The target is acylphosphatase from Burkholderia lata.

Target sequence: MSRNELDERIETYYVRVRGVVQGVGFRHATVREAHALKLRGWVANLEDGTVEAMIQGSGAQIDRMLAWLRHGPPAARVTEVTFEERQTERRFERFQQQ

Starting antibody Fv, numbered sequentially along each chain: VH: QVQLQESGPGLVKPSETLSLTCTVSGFSITSEMWHWVRQAPGKGLEWLGVIGLRGRAYYNTPFTSRLTISVDTSKNQFSLKLSSVTAADTAVYYCARLDEPNNFHWGQGTLVTVSS VL: EIVLTQSPDFQSVTPKEKVTITCRASQSVDSYFHWYQQKPDQSPKLLIKHASTLQSGIPSRFSGSGSGTDFTLTINSLEAEDAATYYCQQEDGFLFTFGQGTKLEIK

The two are predicted to dock like this:
């Protein structure tokens, strides 16, 4: 297995974002960032005030998205980002707000 | 002001392993992407690699066989090991983080000389 | 790998003149293209982000332009303090690369 970088294998991660993250434009900004990074998946609000997302792409695209999610849009205050790989054959065709 | 500090031996013998540590303060090591960049005397900047939130490292192509970047979360540090060094690896080594909006914040740099 | 080639490598310049430095990428790069200034014995300093956006605190005599493969840094009316080495840098995709540098000196 290559030690580097441009791993073309598609990975899927479930992500949870905690903090002041709802009502601050978070989902809209996430969709824009995902499109810029060419990621697929979705983002949604949860009833407990957190944001959840499913992100699918190459390992490096995912790493850049996770770094972005740690900060979010200017109005957000992110306190925690947790993530877990999902083993799935599903391939998302776009990145959508849900 | 300085949130990143490189440390390690300033002199390394040829064929041995160059080992550096970057101590991070003011940020959790697991919340950012962490980079190593070097600059040989009188030469340009050379990006070496980065390690991300998942602990996965990505290396510049010439270094894929010799370079390892790792994180020690208990010490809030990340490190570089470059094996089989030669005089060409003599450089100032910088650790850095990339913030939003894509601005590198650099350590002060540490000179490592590869010499017999 | 995306290779960045700067021109010129070196330029000796009279104060108050306009300086143009170019950077050519081996492949098309989106807006993830930046310019840095480095003075002797100092860490690099961001001047221009995203090809054309001037970083806060940088004098307005600096400007950047370009897209795709061809990018330009311009210094309108050079000051003595602008003697430095200038680097372009890209981060499109997963690898970060720097140009080889352009050293400006004052005549």
């Amino acid at each position: 297995m290559s030690r580097n970088e441009l791993d073309e294998r598609i990975e899927t991660y479930y992500v949870r974002v905690r903090g002041v993250v709802q009502g601050v434009g978070f989902r809209h900004a996430t969709v824009r960032e995902a499109h810029a990074l060419k990621l697929r998946g979705w983002v949604a609000n949860l009833e407990d005030g957190t944001v959840e997302a499913m992100i699918q792409g190459s390992g490096a695209q995912i790493d850049r998205m996770l770094a972005w999610l740690r900060h979010g849009p200017p109005a957000a205050r992110v306190t925690e980002v947790t993530f877990e790989e999902r083993q799935t054959e599903r391939r998302f065709e776009r990145f959508q707000q849900q | 002001q300085v949130q990143l500090q490189e440390s390690g031996p300033g002199l390394v013998k040829p064929s041995e392993t160059l080992s550096l540590t970057c101590t991070v303060s003011g940020f959790s090591i697991t919340s950012e992407m962490w980079h190593w960049v070097r600059q040989a005397p009188g030469k340009g900047l050379e990006w070496l690699g980065v390690i991300g939130l998942r602990g996965r490292a990505y290396y510049n192509t010439p270094f894929t066989s010799r370079l390892t970047i790792s994180v020690d979360t208990s010490k809030n540090q990340f490190s570089l090991k470059l094996s089989s060094v030669t005089a060409a690896d003599t450089a100032v080594y910088y650790c850095a983080r990339l913030d939003e909006p894509n601005n590198f914040h650099w350590g002060q740099g540490t000179l490592v000389t590869v010499s017999s | 790998e995306i290779v960045l080639t700067q021109s010129p490598d070196f330029q000796s310049v009279t104060p108050k003149e306009k300086v143009t430095i170019t950077c050519r990428a081996s492949q098309s790069v989106d807006s993830y293209f930046h310019w840095y200034q480095q003075k002797p014995d100092q860490s690099p300093k961001l001047l221009i982000k995203h090809a054309s956006t001037l970083q806060s605190g940088i004098p307005s005599r600096f400007s950047g332009s370009g897209s795709g493969t061809d990018f330009t840094l311009t210094i309108n009316s050079l000051e003595a303090e602008d003697a430095a080495t200038y680097y372009c840098q890209q981060e499109d995709g997963f690898l970060f690369t720097f140009g080889q540098g352009t050293k400006l000196e004052i005549k």

Every structure and outcome here is a computed prediction, not a laboratory measurement.

## Design 1

Heavy Ser31 rests on target Arg70, heavy Asn102 grazes target Arg64, and light Phe94 lies against target Leu6, Ala60 and Gln61. Does heavy S31L/N102S with light F94Y damage the interface?

No, predicted binding holds, and the start remains the reference, the best design so far. Heavy Leu31 adds a backbone hydrogen bond to target His71, and light Tyr94 hydrogen-bonds to target Leu37 and Gln61, while heavy Ser102 loses contact. The added bonds apparently bring no net benefit.

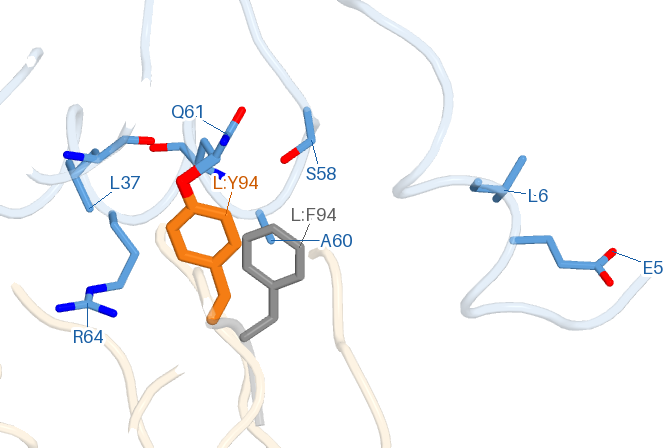
Light F94Y near target Leu37, Ala60 and Gln61, with the old side chain gray, the new one orange and target residues blue. Here and below, any dashes link polar atoms that lie close in one sampled model; the text counts only contacts that most of the models share.

## Design 2

Heavy Ser31 touches target Arg70, and heavy Tyr58 hydrogen-bonds to target Asp63 and the Ala60 backbone. Is heavy S31R/Y58K better, worse or a tie?

Far worse, by prediction. The complex cannot be modelled reliably. Losing the tyrosine's bonds or placing a positive charge beside target Arg70 could be responsible.

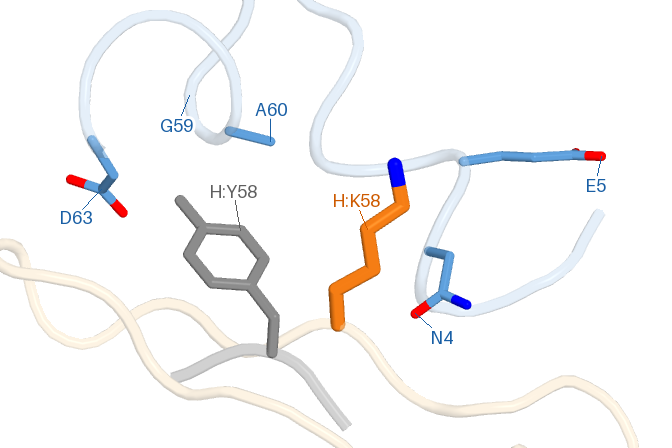
Heavy Y58K with target Gly59, Ala60 and Asp63.

## Design 3

Heavy Leu53 sits on target Leu66 and Ala67, heavy Arg56 pairs with target Glu11, and light Phe94 touches target Leu6, Ala60 and Gln61. Is heavy L53F/R56H with light F94Y a gain or a loss?

A predicted loss, with the binder's placement uncertain. Light F94Y was tolerated in Design 1, so suspicion falls on the heavy mutations.

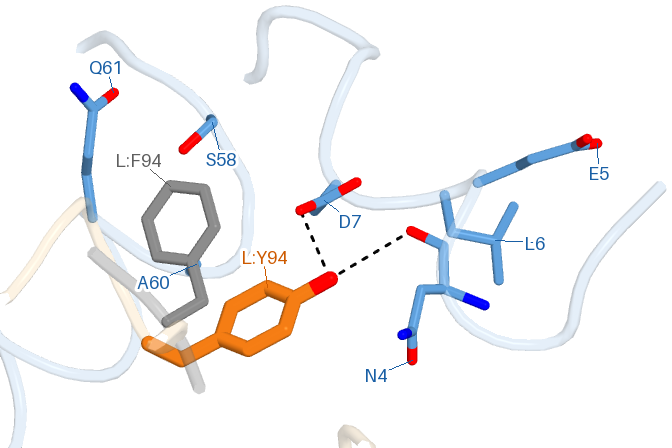
Light F94Y with target Leu6, Ala60 and Gln61.

## Design 4

Heavy Asp99 has no stable contact, and light Tyr32 only brushes target Ala36. Does heavy D99R with light Y32R harm the interface?

No, predicted binding improves, and this becomes the reference. Light Arg32 forms a salt bridge with target Glu33, despite lying near target Arg64. Heavy Arg99 skims target Glu33, Arg64, Ala67 and Trp68. Positive charge plausibly suits that glutamate.

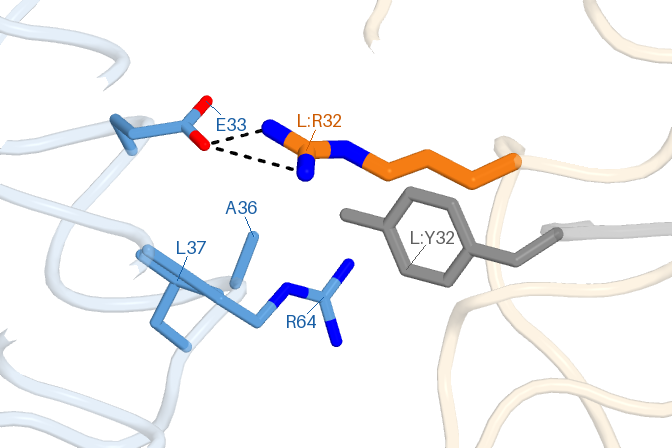
Light Y32R with target Glu33, Ala36 and Arg64.

## Design 5

Heavy Ser31 now grazes target Arg70 and His71, while heavy Arg97 has no lasting contact. Which fits heavy S31E/R97N: better, worse or tie?

A computed tie, so neither is kept. Heavy Glu31 forms a salt bridge with target Arg70, and heavy Asn97 stays uninvolved. The bridge may only repay the cost of shedding water.

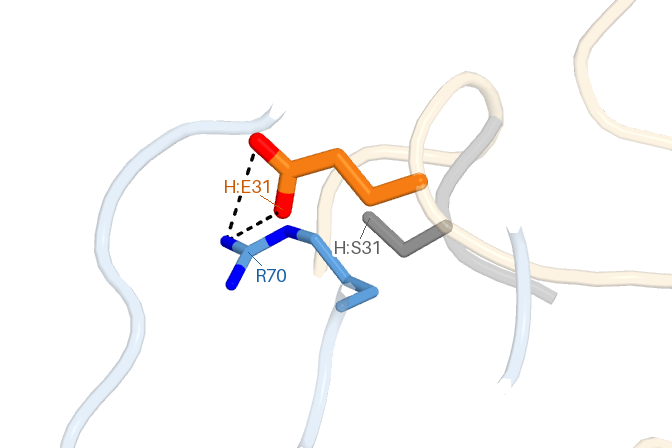
Heavy S31E with target Arg70.

## Design 6

Heavy Arg99 skims the target, and heavy Asn102 now hydrogen-bonds to target His71. Does binding gain or lose from heavy R99D/N102Y?

Seemingly neither in the prediction, so the reference stands. Heavy Asp99 loses contact, and heavy Tyr102 hydrogen-bonds to target Glu33. Either the arginine contributes little or the tyrosine compensates.

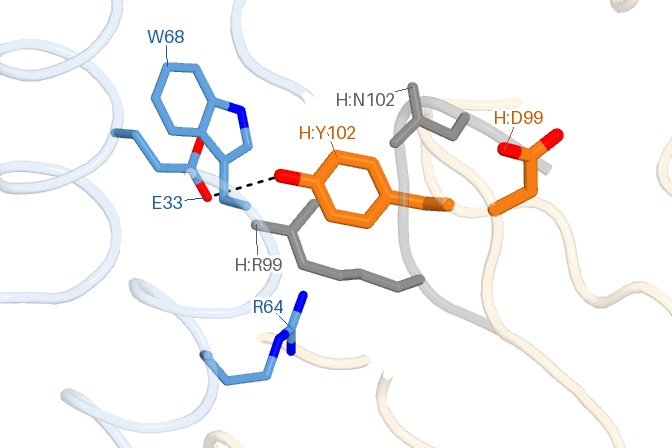
Heavy R99D/N102Y with target Glu33, Arg64 and Trp68, the old binder overlaid on the new pose.

## Design 7

Heavy Ser31 brushes target Arg70 and His71, and light Leu95 has no stable contact. Does heavy S31L with light L95P weaken the interface?

No, predicted binding improves greatly, and both mutations join the reference. Heavy Leu31 leans on target Arg70. Light Pro95 has no target partner, but nearby light Asp92 and Phe94 gain contacts with target Arg64. Proline restricts the backbone and may hold light CDR3 in a favorable shape.

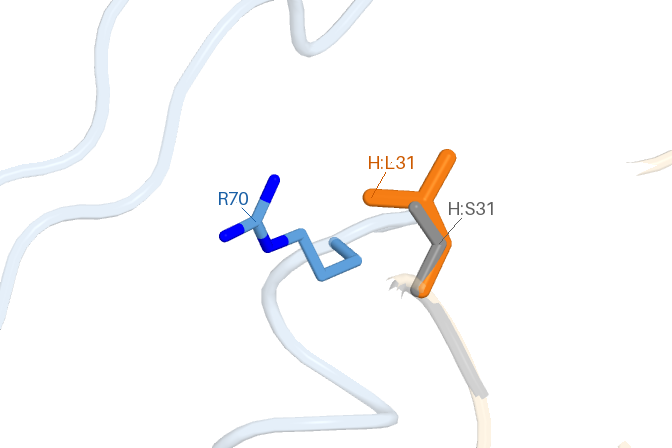
Heavy S31L with target Arg70.

## Design 8

Heavy Leu31 touches target Arg70, heavy Arg99 meets target Ala67 and His71, and light Arg32 pairs with target Glu33. Would you call heavy L31S/R99D with light R32Y better, worse or tied?

Tied, as modelled, leaving the reference unchanged. Heavy Ser31 still touches target Arg70, heavy Asp99 disengages, and light Tyr32 hydrogen-bonds to target Glu33. This design is simply the start plus light L95P, which points to the proline as the main contributor.

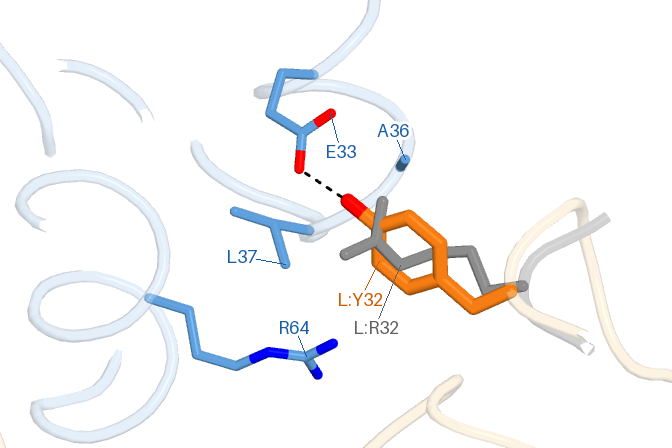
Light R32Y with target Glu33, Leu37 and Arg64.

## Design 9

Heavy Leu53 lies against target Leu66 and Ala67, and heavy Tyr59 against target Arg3. Is heavy L53F/Y59W a gain or a loss?

A large predicted loss. Heavy Phe53 trades target Ala67 for Phe83, and heavy Trp59 meets target Met1 and Asn4. Heavy Tyr58, Leu67 and Arg99 also lose contacts, suggesting a disturbed fit that either mutation could cause.

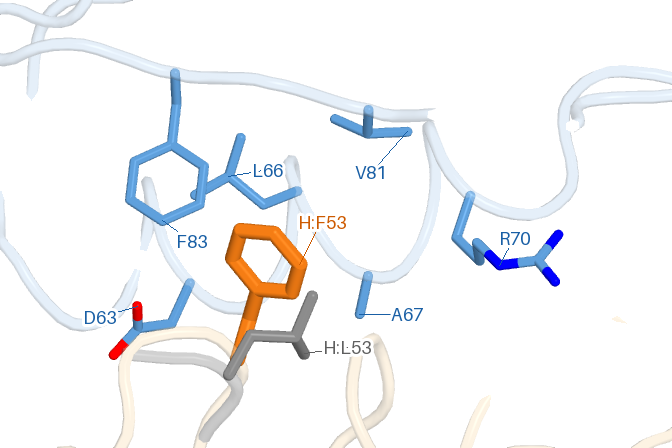
Heavy L53F with target Leu66, Ala67 and Phe83.

## Design 10

Heavy Glu32 grazes target Ala67 and His71, while light Phe33 has no consistent contact. Does heavy E32D with light F33L hurt the interface?

No, binding is expected to hold, and the reference stays. Contacts at both positions are unchanged, as seems reasonable for conservative mutations with little reach into the interface.

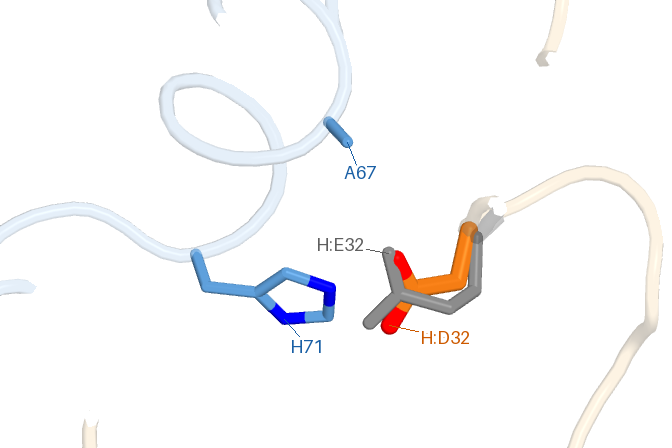
Heavy E32D with target Ala67 and His71.

## Design 11

Heavy Glu32 brushes target Ala67 and His71, and light Asp30 lacks a target partner. Light Glu91 holds target Arg64 by a salt bridge and a backbone hydrogen bond. Is heavy E32D with light D30G/E91G better, worse or a tie?

Slightly better in the prediction, making it the reference. Light Gly91 keeps only the backbone bond, light Gly30 stays uninvolved, and heavy Asp32 grazes target Ala67. The salt bridge seems dispensable, but the contacts do not explain the gain.

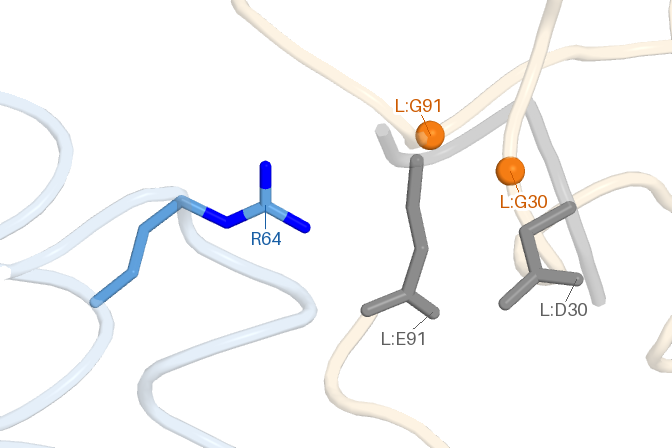
Light D30G/E91G with target Arg64.

## Design 12

Heavy Tyr58 touches target Asp7 and hydrogen-bonds to target Gly59, Ala60 and Asp63. Heavy Arg99 rests on target Ala67 and hydrogen-bonds to His71. Does heavy Y58I/R99Y bring a gain or a loss?

A loss, as computed. Heavy Ile58 touches target Asp7 and Ala60, and heavy Tyr99 covers target Ala67, Trp68 and His71. Both positions lose their hydrogen bonds, which packing alone probably cannot replace.

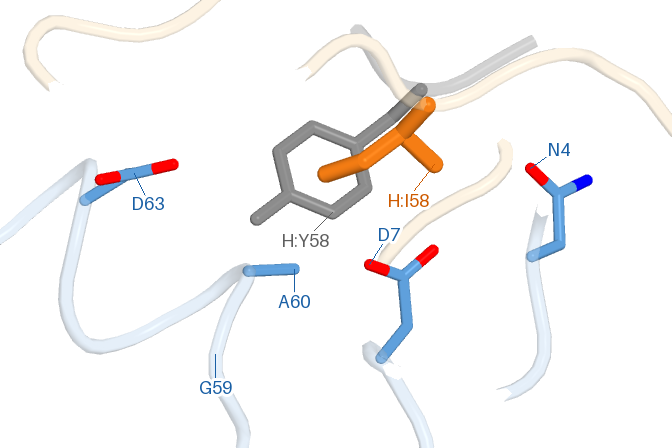
Heavy Y58I with target Asp7, Ala60 and Asp63.

## Design 13

Heavy Leu31 meets target Arg70 and His71, heavy Leu53 target Leu66 and Ala67, and light Asp92 target Lys38 and Arg64. Does heavy L31Y/L53W with light D92E damage the interface?

No, modelled binding holds, and the reference is retained. Heavy Tyr31 stays on target Arg70, and light Glu92 preserves the salt bridge to target Lys38. Heavy Trp53 spreads over target Leu66, Arg70, Val81 and Phe83, so bulk alone is unlikely to explain the losses involving heavy Phe53.

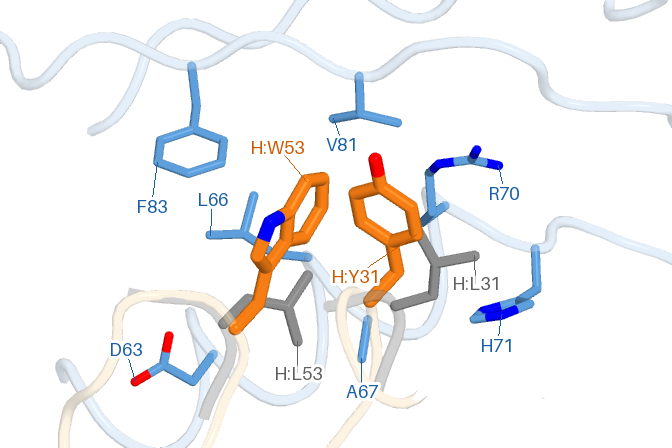
Heavy L31Y/L53W with target Leu66, Arg70, Val81 and Phe83.

## Design 14

Heavy Arg56 pairs with target Glu11 near target Arg9, and light Phe96 presses on target Arg64. How does heavy R56Y with light F96W rate: better, worse or tie?

Worse, by prediction. Heavy Tyr56 gives up the salt bridge for target Met1 and Arg3, and light Trp96 scarcely reaches target Arg64. Heavy framework hydrogen bonds to target Arg3 also vanish. Any of these changes could contribute.

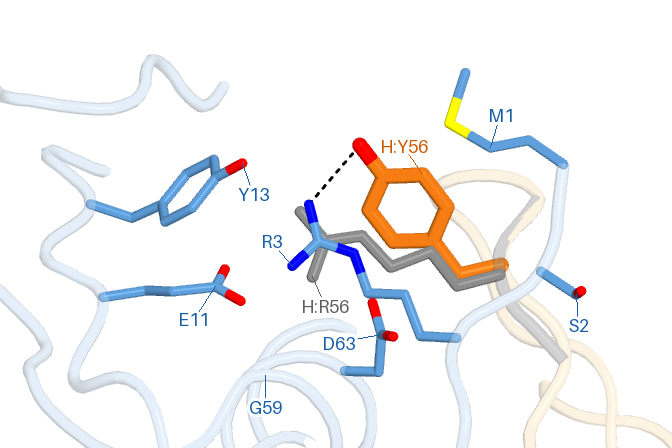
Heavy R56Y with target Met1, Arg3 and Glu11.

## What the predictions favor

Design 11 is best overall, with predicted binding far better than the start. It carries heavy S31L/E32D/D99R and light D30G/Y32R/E91G/L95P.

Final sequence: VH: QVQLQESGPGLVKPSETLSLTCTVSGFSITLDMWHWVRQAPGKGLEWLGVIGLRGRAYYNTPFTSRLTISVDTSKNQFSLKLSSVTAADTAVYYCARLREPNNFHWGQGTLVTVSS VL: EIVLTQSPDFQSVTPKEKVTITCRASQSVGSRFHWYQQKPDQSPKLLIKHASTLQSGIPSRFSGSGSGTDFTLTINSLEAEDAATYYCQQGDGFPFTFGQGTKLEIK

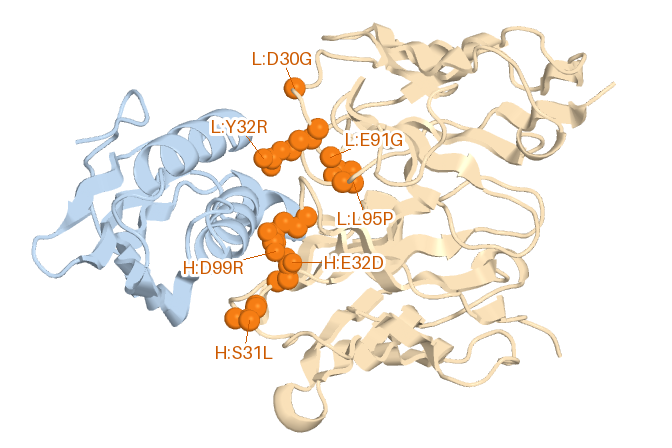
The final complex, target pale blue and binder pale orange, with side chains that differ from the start as orange spheres.

In heavy CDR2, the predictions favor a hydrogen-bonding Tyr58 by target Ala60 and Asp63, a positive Arg56 by target Glu11, and leucine or tryptophan at 53 on target Leu66. Heavy Arg54 forms salt bridges with target Glu11 and Asp63, but is never varied.

In light CDR3, they favor proline at 95 most clearly, with backbone hydrogen bonds and light Phe94 and Phe96 surrounding target Arg64. Heavy 31 accepts varied side chains, and the arginines at heavy 99 and light 32 help as a pair but appear optional once the proline is present.

The predictions discourage replacing heavy Tyr58 or Arg56, or introducing heavy Phe53, although each is seen only alongside other mutations.